Designing a minibinder against a Thoeris anti-defense 2-like protein

The target was a Thoeris anti-defense 2-like domain-containing protein, or possibly one domain of it, with this sequence: MNFGKALGLLKAGRELTRSGWNGKDMFLYLVKGQKLARGLGYGFGEYSGEPYCTDFIVIRTSDNKIVPWVPSQSDLLATDWELFA

The site combined a short helix, several strands and nearby loops. The starting design was a 67-residue, three-helix minibinder: SELEAIRAAVEDFAADRNHSSDEIKAFIKDVISRLKRVRKQVKSPRDRQILMQIFIHLMILESRRRQ

Backbone model:
């Protein structure tokens, strides 16, 4: 699928990958920022007024790290997006 | 540290996609219980980052459980 369809599935809480990625078990996940902030209890804004925590996309790397995802031009234009499940 | 041990446990659990919904639910409950015992000690930027990574994994696991 193209990235537009993949993004729709990310927004629905699904995990997305590319079949062309050579790293094993790599996937994207959209983090609901306000849900994360509530789960942390005091991780963001714990000493002052509550900041709004925006949504963001993370990637699980092949070495089992969760990091912010920075898409490349080739990622955005790719058609080999698929559900990671 | 206890936070690092919890993160390692969550990373290992999340790497195996064959866990049942009930196993995921029980695991999340156990992790939250462990976090409650250490959360007052989470002050440094490094510890806050580890806690964030743990919660992102818990959110991923909960999302898998509901699908």
């Amino acid at each position: 699928m193209n990235f537009g369809k993949a993004l729709g599935l990310l927004k629905a809480g699904r995990e997305l990958t590319r079949s062309g990625w050579n790293g094993k078990d790599m996937f994207l996940y959209l983090v609901k920022g306000q849900k994360l902030a509530r789960g942390l209890g005091y991780g963001f804004g714990e000493y002052s007024g509550e900041p709004y925590c925006t949504d963001f996309i993370v990637i699980r790397t092949s070495d089992n790290k969760i990091v912010p995802w920075v898409p490349s031009q080739s990622d955005l234009l790719a058609t080999d997006w698929e559900l990671f499940a | 540290s206890e936070l690092e041990a919890i993160r390692a446990a969550v990373e290992d659990f999340a790497a195996d996609r064959n866990h049942s919904s009930d196993e995921i639910k029980a695991f999340i409950k156990d992790v939250i219980s462990r976090l409650k015992r250490v959360r007052k000690q989470v002050k440094s930027p490094r510890d806050r980052q580890i806690l964030m990574q743990i919660f992102i994994h818990l959110m991923i696991l909960e999302s898998r459980r509901r699908q």

On the target, Leu36 and Leu40 lay in the helix, Phe27, Tyr29, Val31, Arg60, Asn64 and Ile66 in strands, and Gly13 to Glu15, Phe84 and Ala85 in loops. The binder met this surface mainly with its third helix. All complex structures were predicted, and effects on binding were inferred from their interface scores rather than measured. Each mutant was made from the best design so far, the incumbent, and replaced it only if superior by the score.

The first mutant combined Arg17 to Asp, Phe55 to Arg and Ser63 to Gly, and was predicted to bind more weakly. The binder's Arg17 had rested against target Phe84 and Ala85, its Phe55 had covered target Gly39 and Leu40, and its Ser63 had hydrogen-bonded to the backbone of target Gly13. The mutant could not be placed reliably. Charge on a nonpolar patch or glycine in a helix may have hurt.

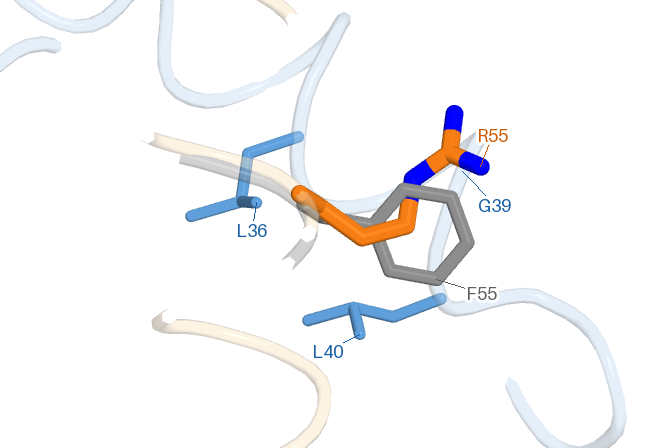
Binder Phe55 to Arg, with the old side chain in gray, the new one in orange, and target Leu36, Gly39 and Leu40 in blue. Each close-up shows one of several predicted models, with close polar atoms joined by dashes; the text follows the consensus of the predictions, so the two can differ.

With Glu11 to Asp, Arg39 to Gln, Phe55 to His and Ile56 to Tyr, the modelled interface deteriorated. Binder Ile56 had nestled among target Val31, Leu36 and Ile66, where tyrosine may have been too large, while histidine offered target Leu40 a more polar partner. The mutant's position was uncertain, so neither explanation could be checked.

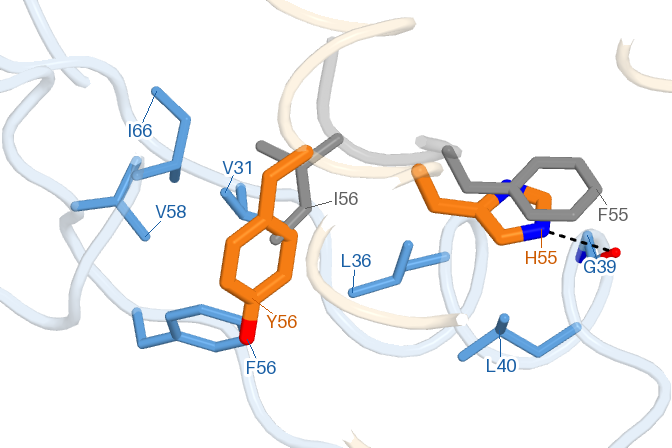
Binder Ile56 to Tyr and Phe55 to His, with target Val31, Leu36, Leu40 and Ile66.

His57 to Arg, made alone, was predicted to boost binding and was carried forward. In the third helix, histidine had simply leaned on target Ile66. Arginine kept that contact and added hydrogen bonds to the side chain and backbone of target Asn64, although binder Glu11 stopped touching that residue. A long aliphatic stem ending in hydrogen-bond donors apparently suited this boundary between nonpolar and polar surface.

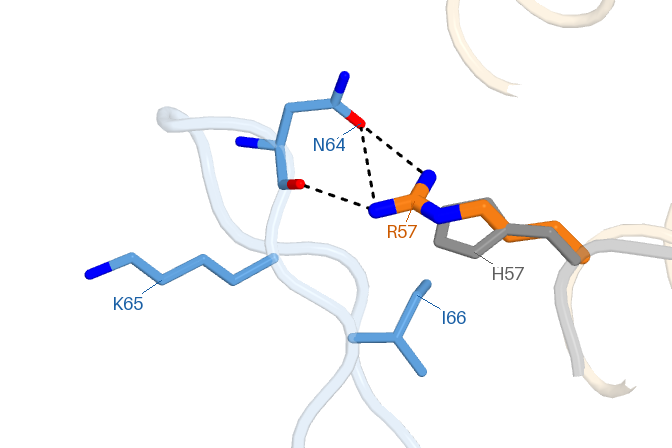
Binder His57 to Arg, with target Asn64, Lys65 and Ile66.

A mutant carrying Val10 to Ala and Ala14 to Glu, both in the first helix, was predicted to bind more tightly and became the incumbent. Neither position had made steady contact before. The new Glu14 lay against target Phe27 and formed a salt bridge with target Arg60, and binder Glu11 gained a backbone hydrogen bond to target Asn64. The charge pair was the likeliest cause, though the mutations were not tested separately.

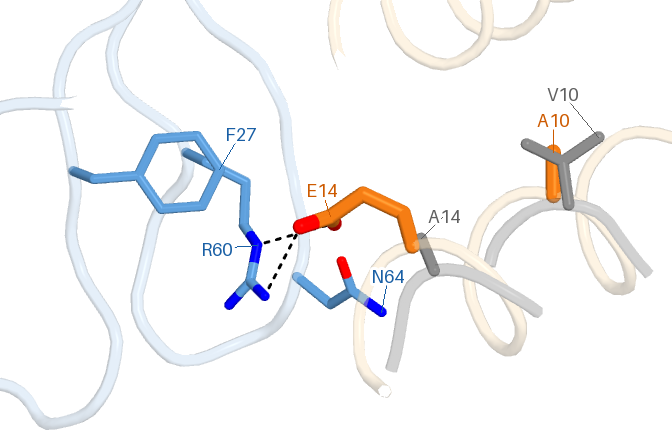
Binder Ala14 to Glu and Val10 to Ala, with target Phe27, Arg60 and Asn64.

Arg17 to Lys with Arg64 to Tyr was far inferior by the score. From its loop, binder Arg17 had paired with target Glu15 and contacted target Phe84 and Ala85, whereas lysine turned to target Asp25. Binder Tyr64 still touched target Glu15 but could not replace arginine's salt bridge. That carboxylate thus lost both partners, and binder Glu14 also let go of target Phe27 and Arg60, which together could explain the drop.

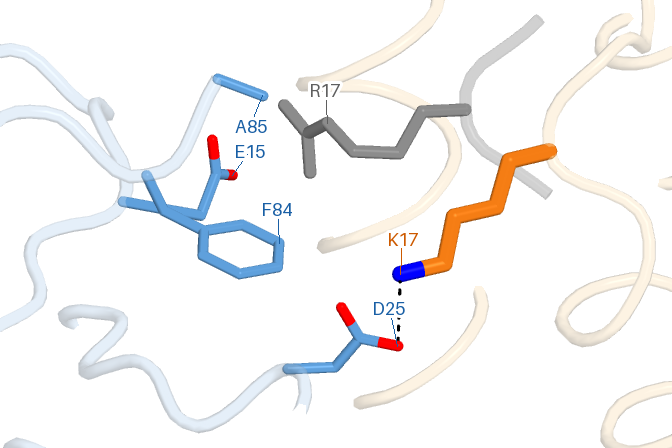
Binder Arg17 to Lys, with target Glu15, Asp25, Phe84 and Ala85.

Together, Glu11 to Leu, Gln53 to Ile, Ile60 to Arg and Arg64 to Lys were predicted to diminish binding greatly. Binder Ile60 had sat against the rings of target Phe27 and Tyr29, and binder Gln53 had hydrogen-bonded to the backbone of target Ile66. No dependable arrangement emerged for the mutant. Putting a charge on the aromatic patch was one plausible liability.

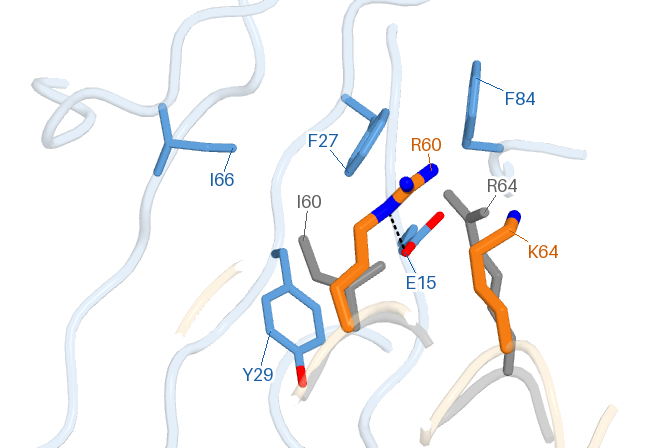
Binder Ile60 to Arg and Arg64 to Lys, with target Glu15, Phe27 and Tyr29.

The mutant with Glu14 to Asp and Gln53 to Tyr was predicted to bind more weakly. Aspartate kept the salt bridge to target Arg60 but lost target Phe27, perhaps for lack of reach. Tyrosine touched target Ile66 without glutamine's hydrogen bond. The binder's Ile56 also shifted from target Ile66 to target Phe56, and its Arg17 lost target Ala85, so the cost may have been spread across the interface.

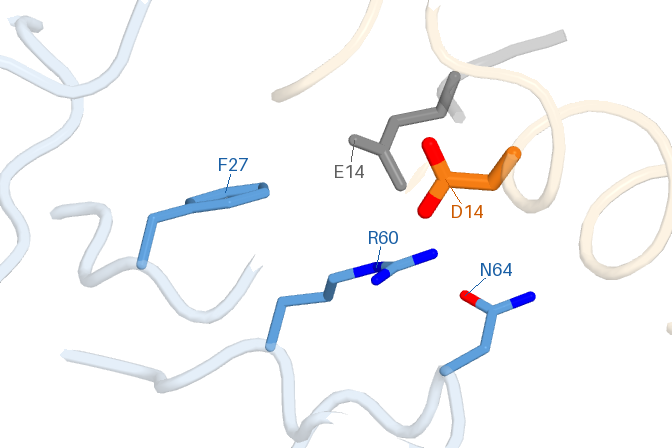
Binder Glu14 to Asp, with target Phe27, Arg60 and Asn64.

After Arg17 to Val, Arg48 to Leu and Met59 to Val, the modelled interface deteriorated sharply. The arginines had formed salt bridges with target Glu15 and Glu46, respectively, and methionine had stretched across target Tyr29, Val31, Lys32, Lys35 and Leu36. Short, branched valine probably could not span either position's contacts, but the complex was too uncertain to show this.

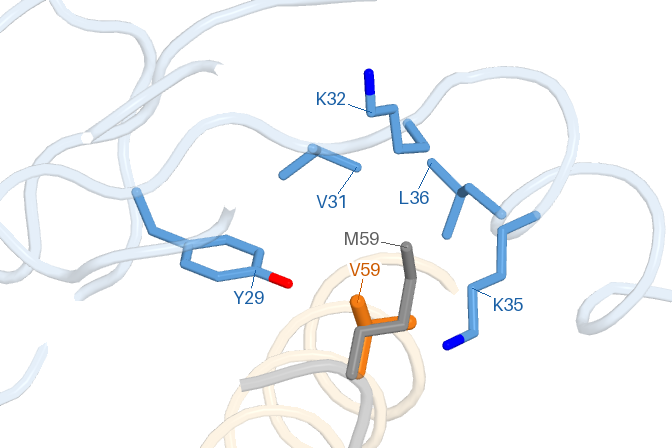
Binder Met59 to Val, with target Tyr29, Val31, Lys32, Lys35 and Leu36.

Arg57 to Thr and Gln67 to Tyr gave a mutant predicted to bind much more weakly. Threonine only grazed target Ile66 and made no hydrogen bonds to target Asn64. At the binder's C terminus, tyrosine stayed against target Arg14 but exchanged hydrogen bonds with target Gly13 and Arg14 for one to the backbone of target Ala12. Given its earlier benefit alone, losing the arginine probably mattered.

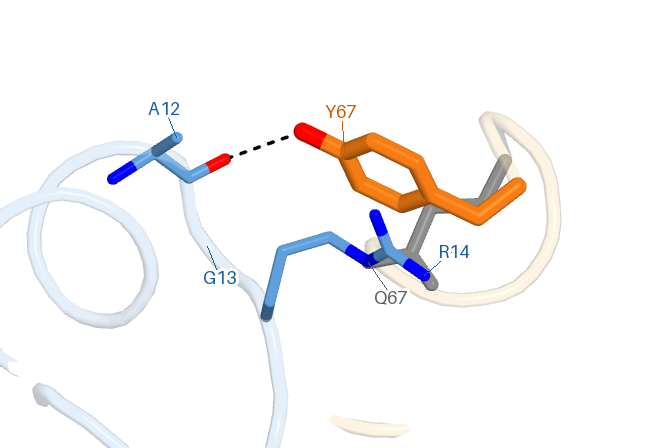
Binder Gln67 to Tyr, with target Ala12, Gly13 and Arg14.

By the score, Arg57 to Ala plus Arg64 to Phe was far inferior. These mutations removed the groups that had hydrogen-bonded to target Asn64 and paired with target Glu15. Neither nonpolar replacement could supply such interactions, which may be why the binder found no convincing placement.

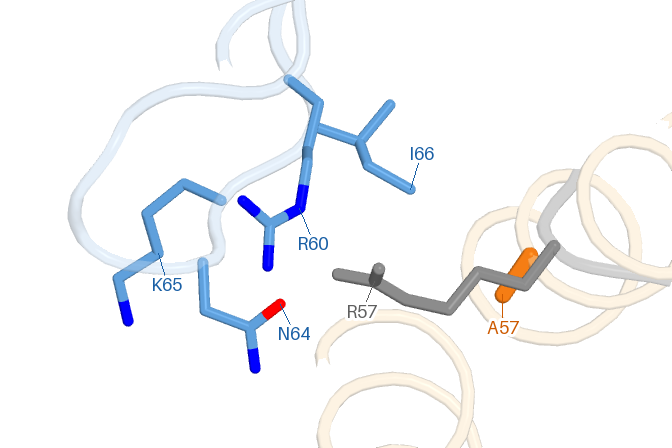
Binder Arg57 to Ala, with target Arg60, Asn64, Lys65 and Ile66.

Combining Arg17 to Val, Phe55 to Tyr, Ile56 to Lys and Met59 to Arg was predicted to diminish binding severely. The three helical positions had covered the nonpolar surface around target Val31, Leu36 and Leu40. Burying positive charges there, near target Lys32 and Lys35, was probably costly, as was losing the loop's salt bridge to target Glu15. The new contacts could not be assigned with confidence.

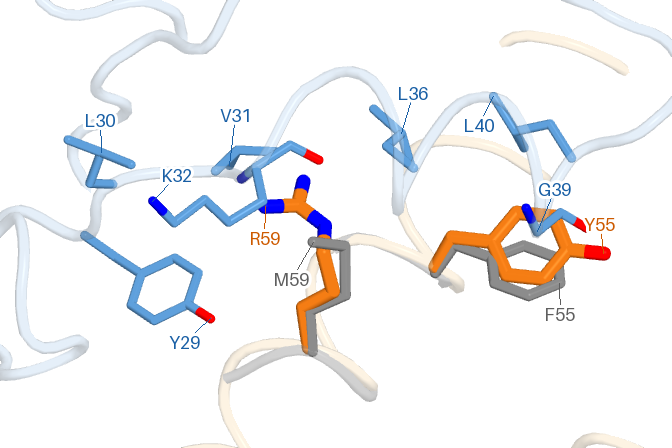
Binder Met59 to Arg and Phe55 to Tyr, overlaid on the earlier design's pose, with target Tyr29, Val31, Leu36 and Leu40.

With Met59 to Gln and Glu62 to Asp, the modelled interface improved, and both were kept. Glutamine retained methionine's contacts with target Tyr29 and Lys35, gave up those with target Val31 and Leu36, and hydrogen-bonded to the backbone of target Lys32. This suggested that an unbranched side chain with a neutral polar tip suited the spot. Binder residue 62 only brushed target Lys35 before and after, though it may have contributed.

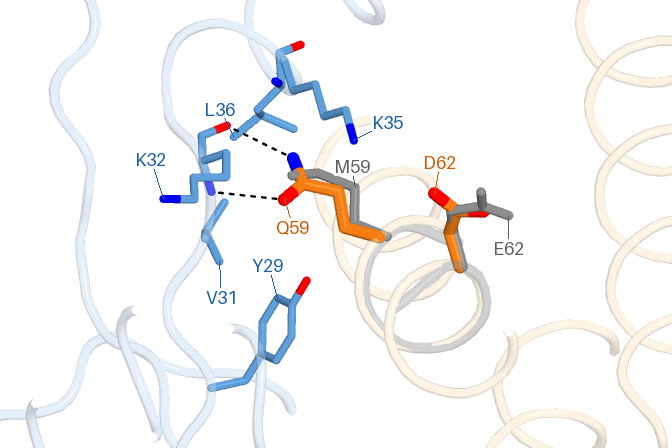
Binder Met59 to Gln and Glu62 to Asp, with target Tyr29, Lys32 and Lys35.

The mutant bearing Lys25 to Leu, Ile32 to Glu, Arg48 to Ile and Ser63 to Asp was superior by the score and became the incumbent. Aspartate preserved serine's hydrogen bond and packing with target Tyr29 and also reached target Gly13. Binder positions 25 and 32, in the second helix, made no steady contact, position 48 remained marginal, and Met52 lost touch with target Leu36. These modest changes did not clearly explain the gain.

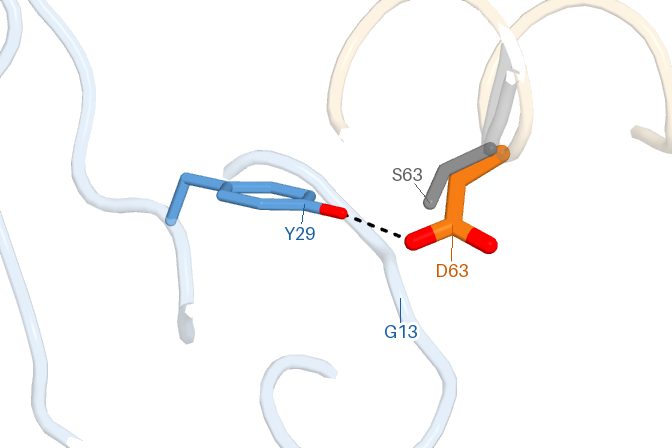
Binder Ser63 to Asp, with target Gly13 and Tyr29.

Glu11 to Gln, Gln53 to Asp and Phe55 to Leu were jointly predicted to boost binding, and all were retained. Leucine covered target Leu36, Gly39 and Leu40 as phenylalanine had, so a ring seemed unnecessary. Binder Gln11 kept the backbone hydrogen bond to target Asn64 and added packing there, while binder Glu14 settled against target Arg60. Binder Asp53 lost the hydrogen bond to the backbone of target Ile66, which was evidently dispensable in this combination.

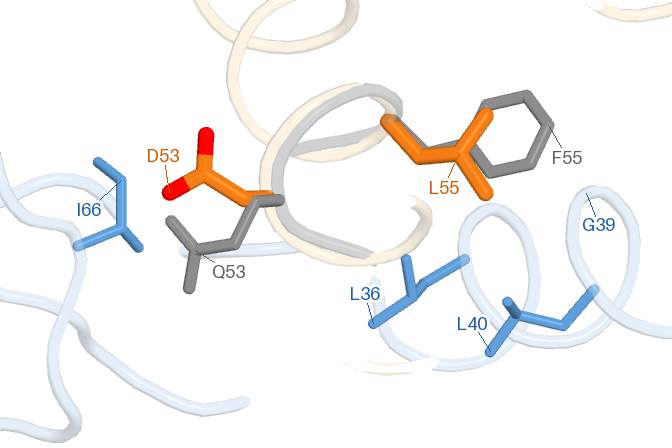
Binder Phe55 to Leu and Gln53 to Asp, with target Leu36, Gly39, Leu40 and Ile66.

The single mutant Ile56 to Asp was predicted to bind far more weakly. Isoleucine had filled the space between target Val31, Leu36 and Ile66, and with aspartate no trustworthy complex was obtained. A carboxylate there would presumably shed its water without finding a polar partner. This was the clearest evidence that the position needed a hydrophobic side chain.

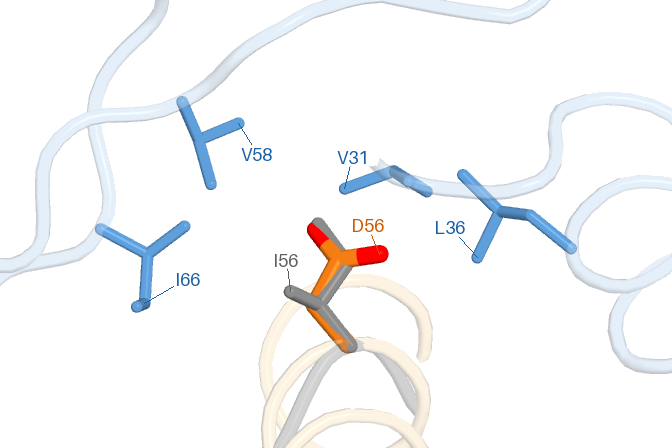
Binder Ile56 to Asp, overlaid on the earlier design's pose, with target Val31, Leu36, Val58 and Ile66.

When Asp12 to Ala, Leu51 to Arg, Arg57 to Trp and Asp63 to Ser were combined, the modelled interface deteriorated greatly. Tryptophan lay across target Arg60, Asn64 and Ile66 but lacked arginine's hydrogen bonds, and serine lost target Gly13. Binder Arg51 gained a hydrogen bond to the backbone of target Leu40, while binder Arg39 lost one to target Gly39. The result fitted the idea that bulk could not replace hydrogen bonding at binder position 57.

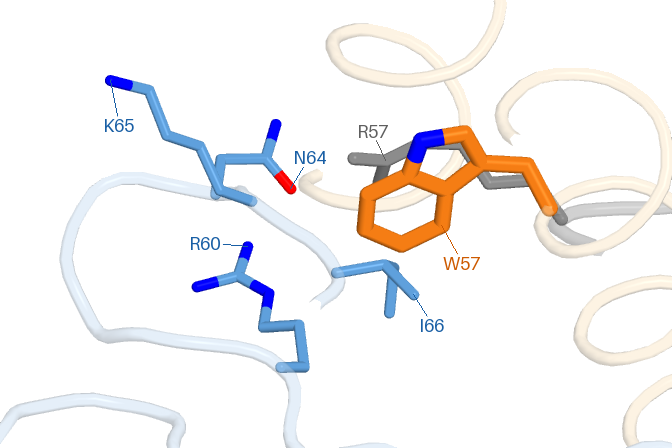
Binder Arg57 to Trp, with target Arg60, Asn64, Lys65 and Ile66.

A mutant with Gln11 to Arg, Asp12 to Asn, Ile60 to Trp and Gln67 to Arg was inferior by the score. Tryptophan extended from target Phe27 and Tyr29 to target Arg60 and Ile66, possibly crowding binder Glu14, which lost its packing. Binder Arg67 replaced glutamine's hydrogen bonds with a positive charge beside target Arg14. New hydrogen bonds from binder Arg11 to the backbone of target Asp63 and Asn64 apparently did not compensate.

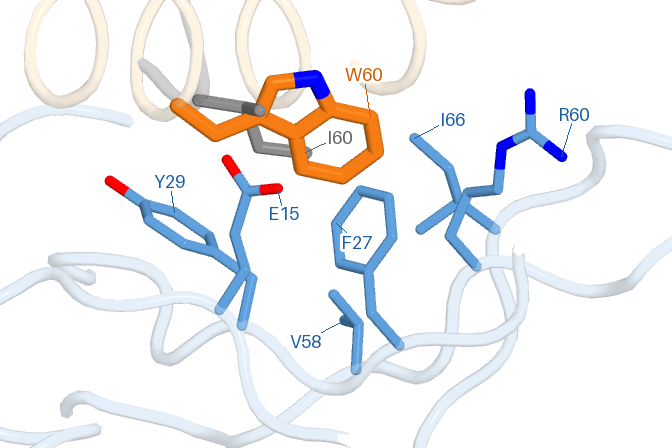
Binder Ile60 to Trp, with target Phe27, Tyr29, Arg60 and Ile66.

The best design overall was therefore the incumbent formed by Glu11 to Gln, Gln53 to Asp and Phe55 to Leu, on top of the mutations kept earlier. It had a confidently modelled interface and was predicted to bind far more tightly than the start. Its sequence was: SELEAIRAAAQDFEADRNHSSDEILAFIKDVESRLKRVRKQVKSPRDIQILMDILIRLQILDDRRRQ

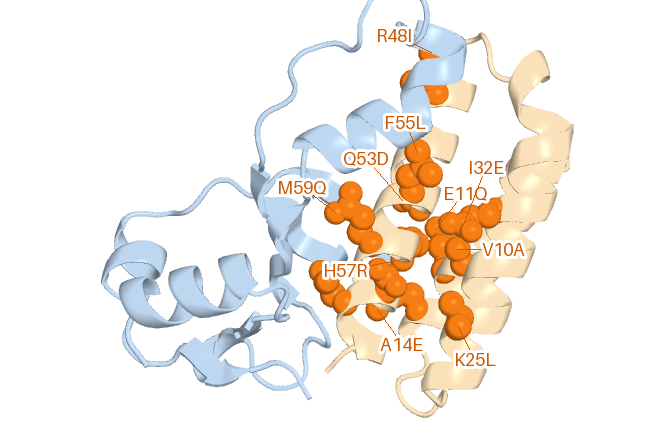
The whole final complex, with the target in pale blue, the binder in pale orange and the side chains that differ from the start as orange spheres.

The predictions favored a hydrophobic center on the binder's third helix: Ile56 between target Val31, Leu36 and Ile66, the binder's Ile60 on target Phe27 and Tyr29, and its Leu51, Met52 and Leu55 around target Leu40.

Around that center, they favored well-matched polar side chains on the binder: arginine at 57 to hydrogen-bond with target Asn64, glutamate at 14 for target Arg60 and Phe27, and arginines at 17 and 64 for target Glu15. Glutamines at 11, 59 and 67 met target Asn64, Lys32 and Arg14, respectively. Aspartate at 63 hydrogen-bonded to target Tyr29, and aspartate at 62 paired with target Lys35 in the final model.

The predictions disfavored charge in the hydrophobic center, large aromatics at binder positions 56 and 60, and replacing the arginines at 17, 57 and 64. Only positions 56 and 57 were mutated alone, so the other preferences were less certain.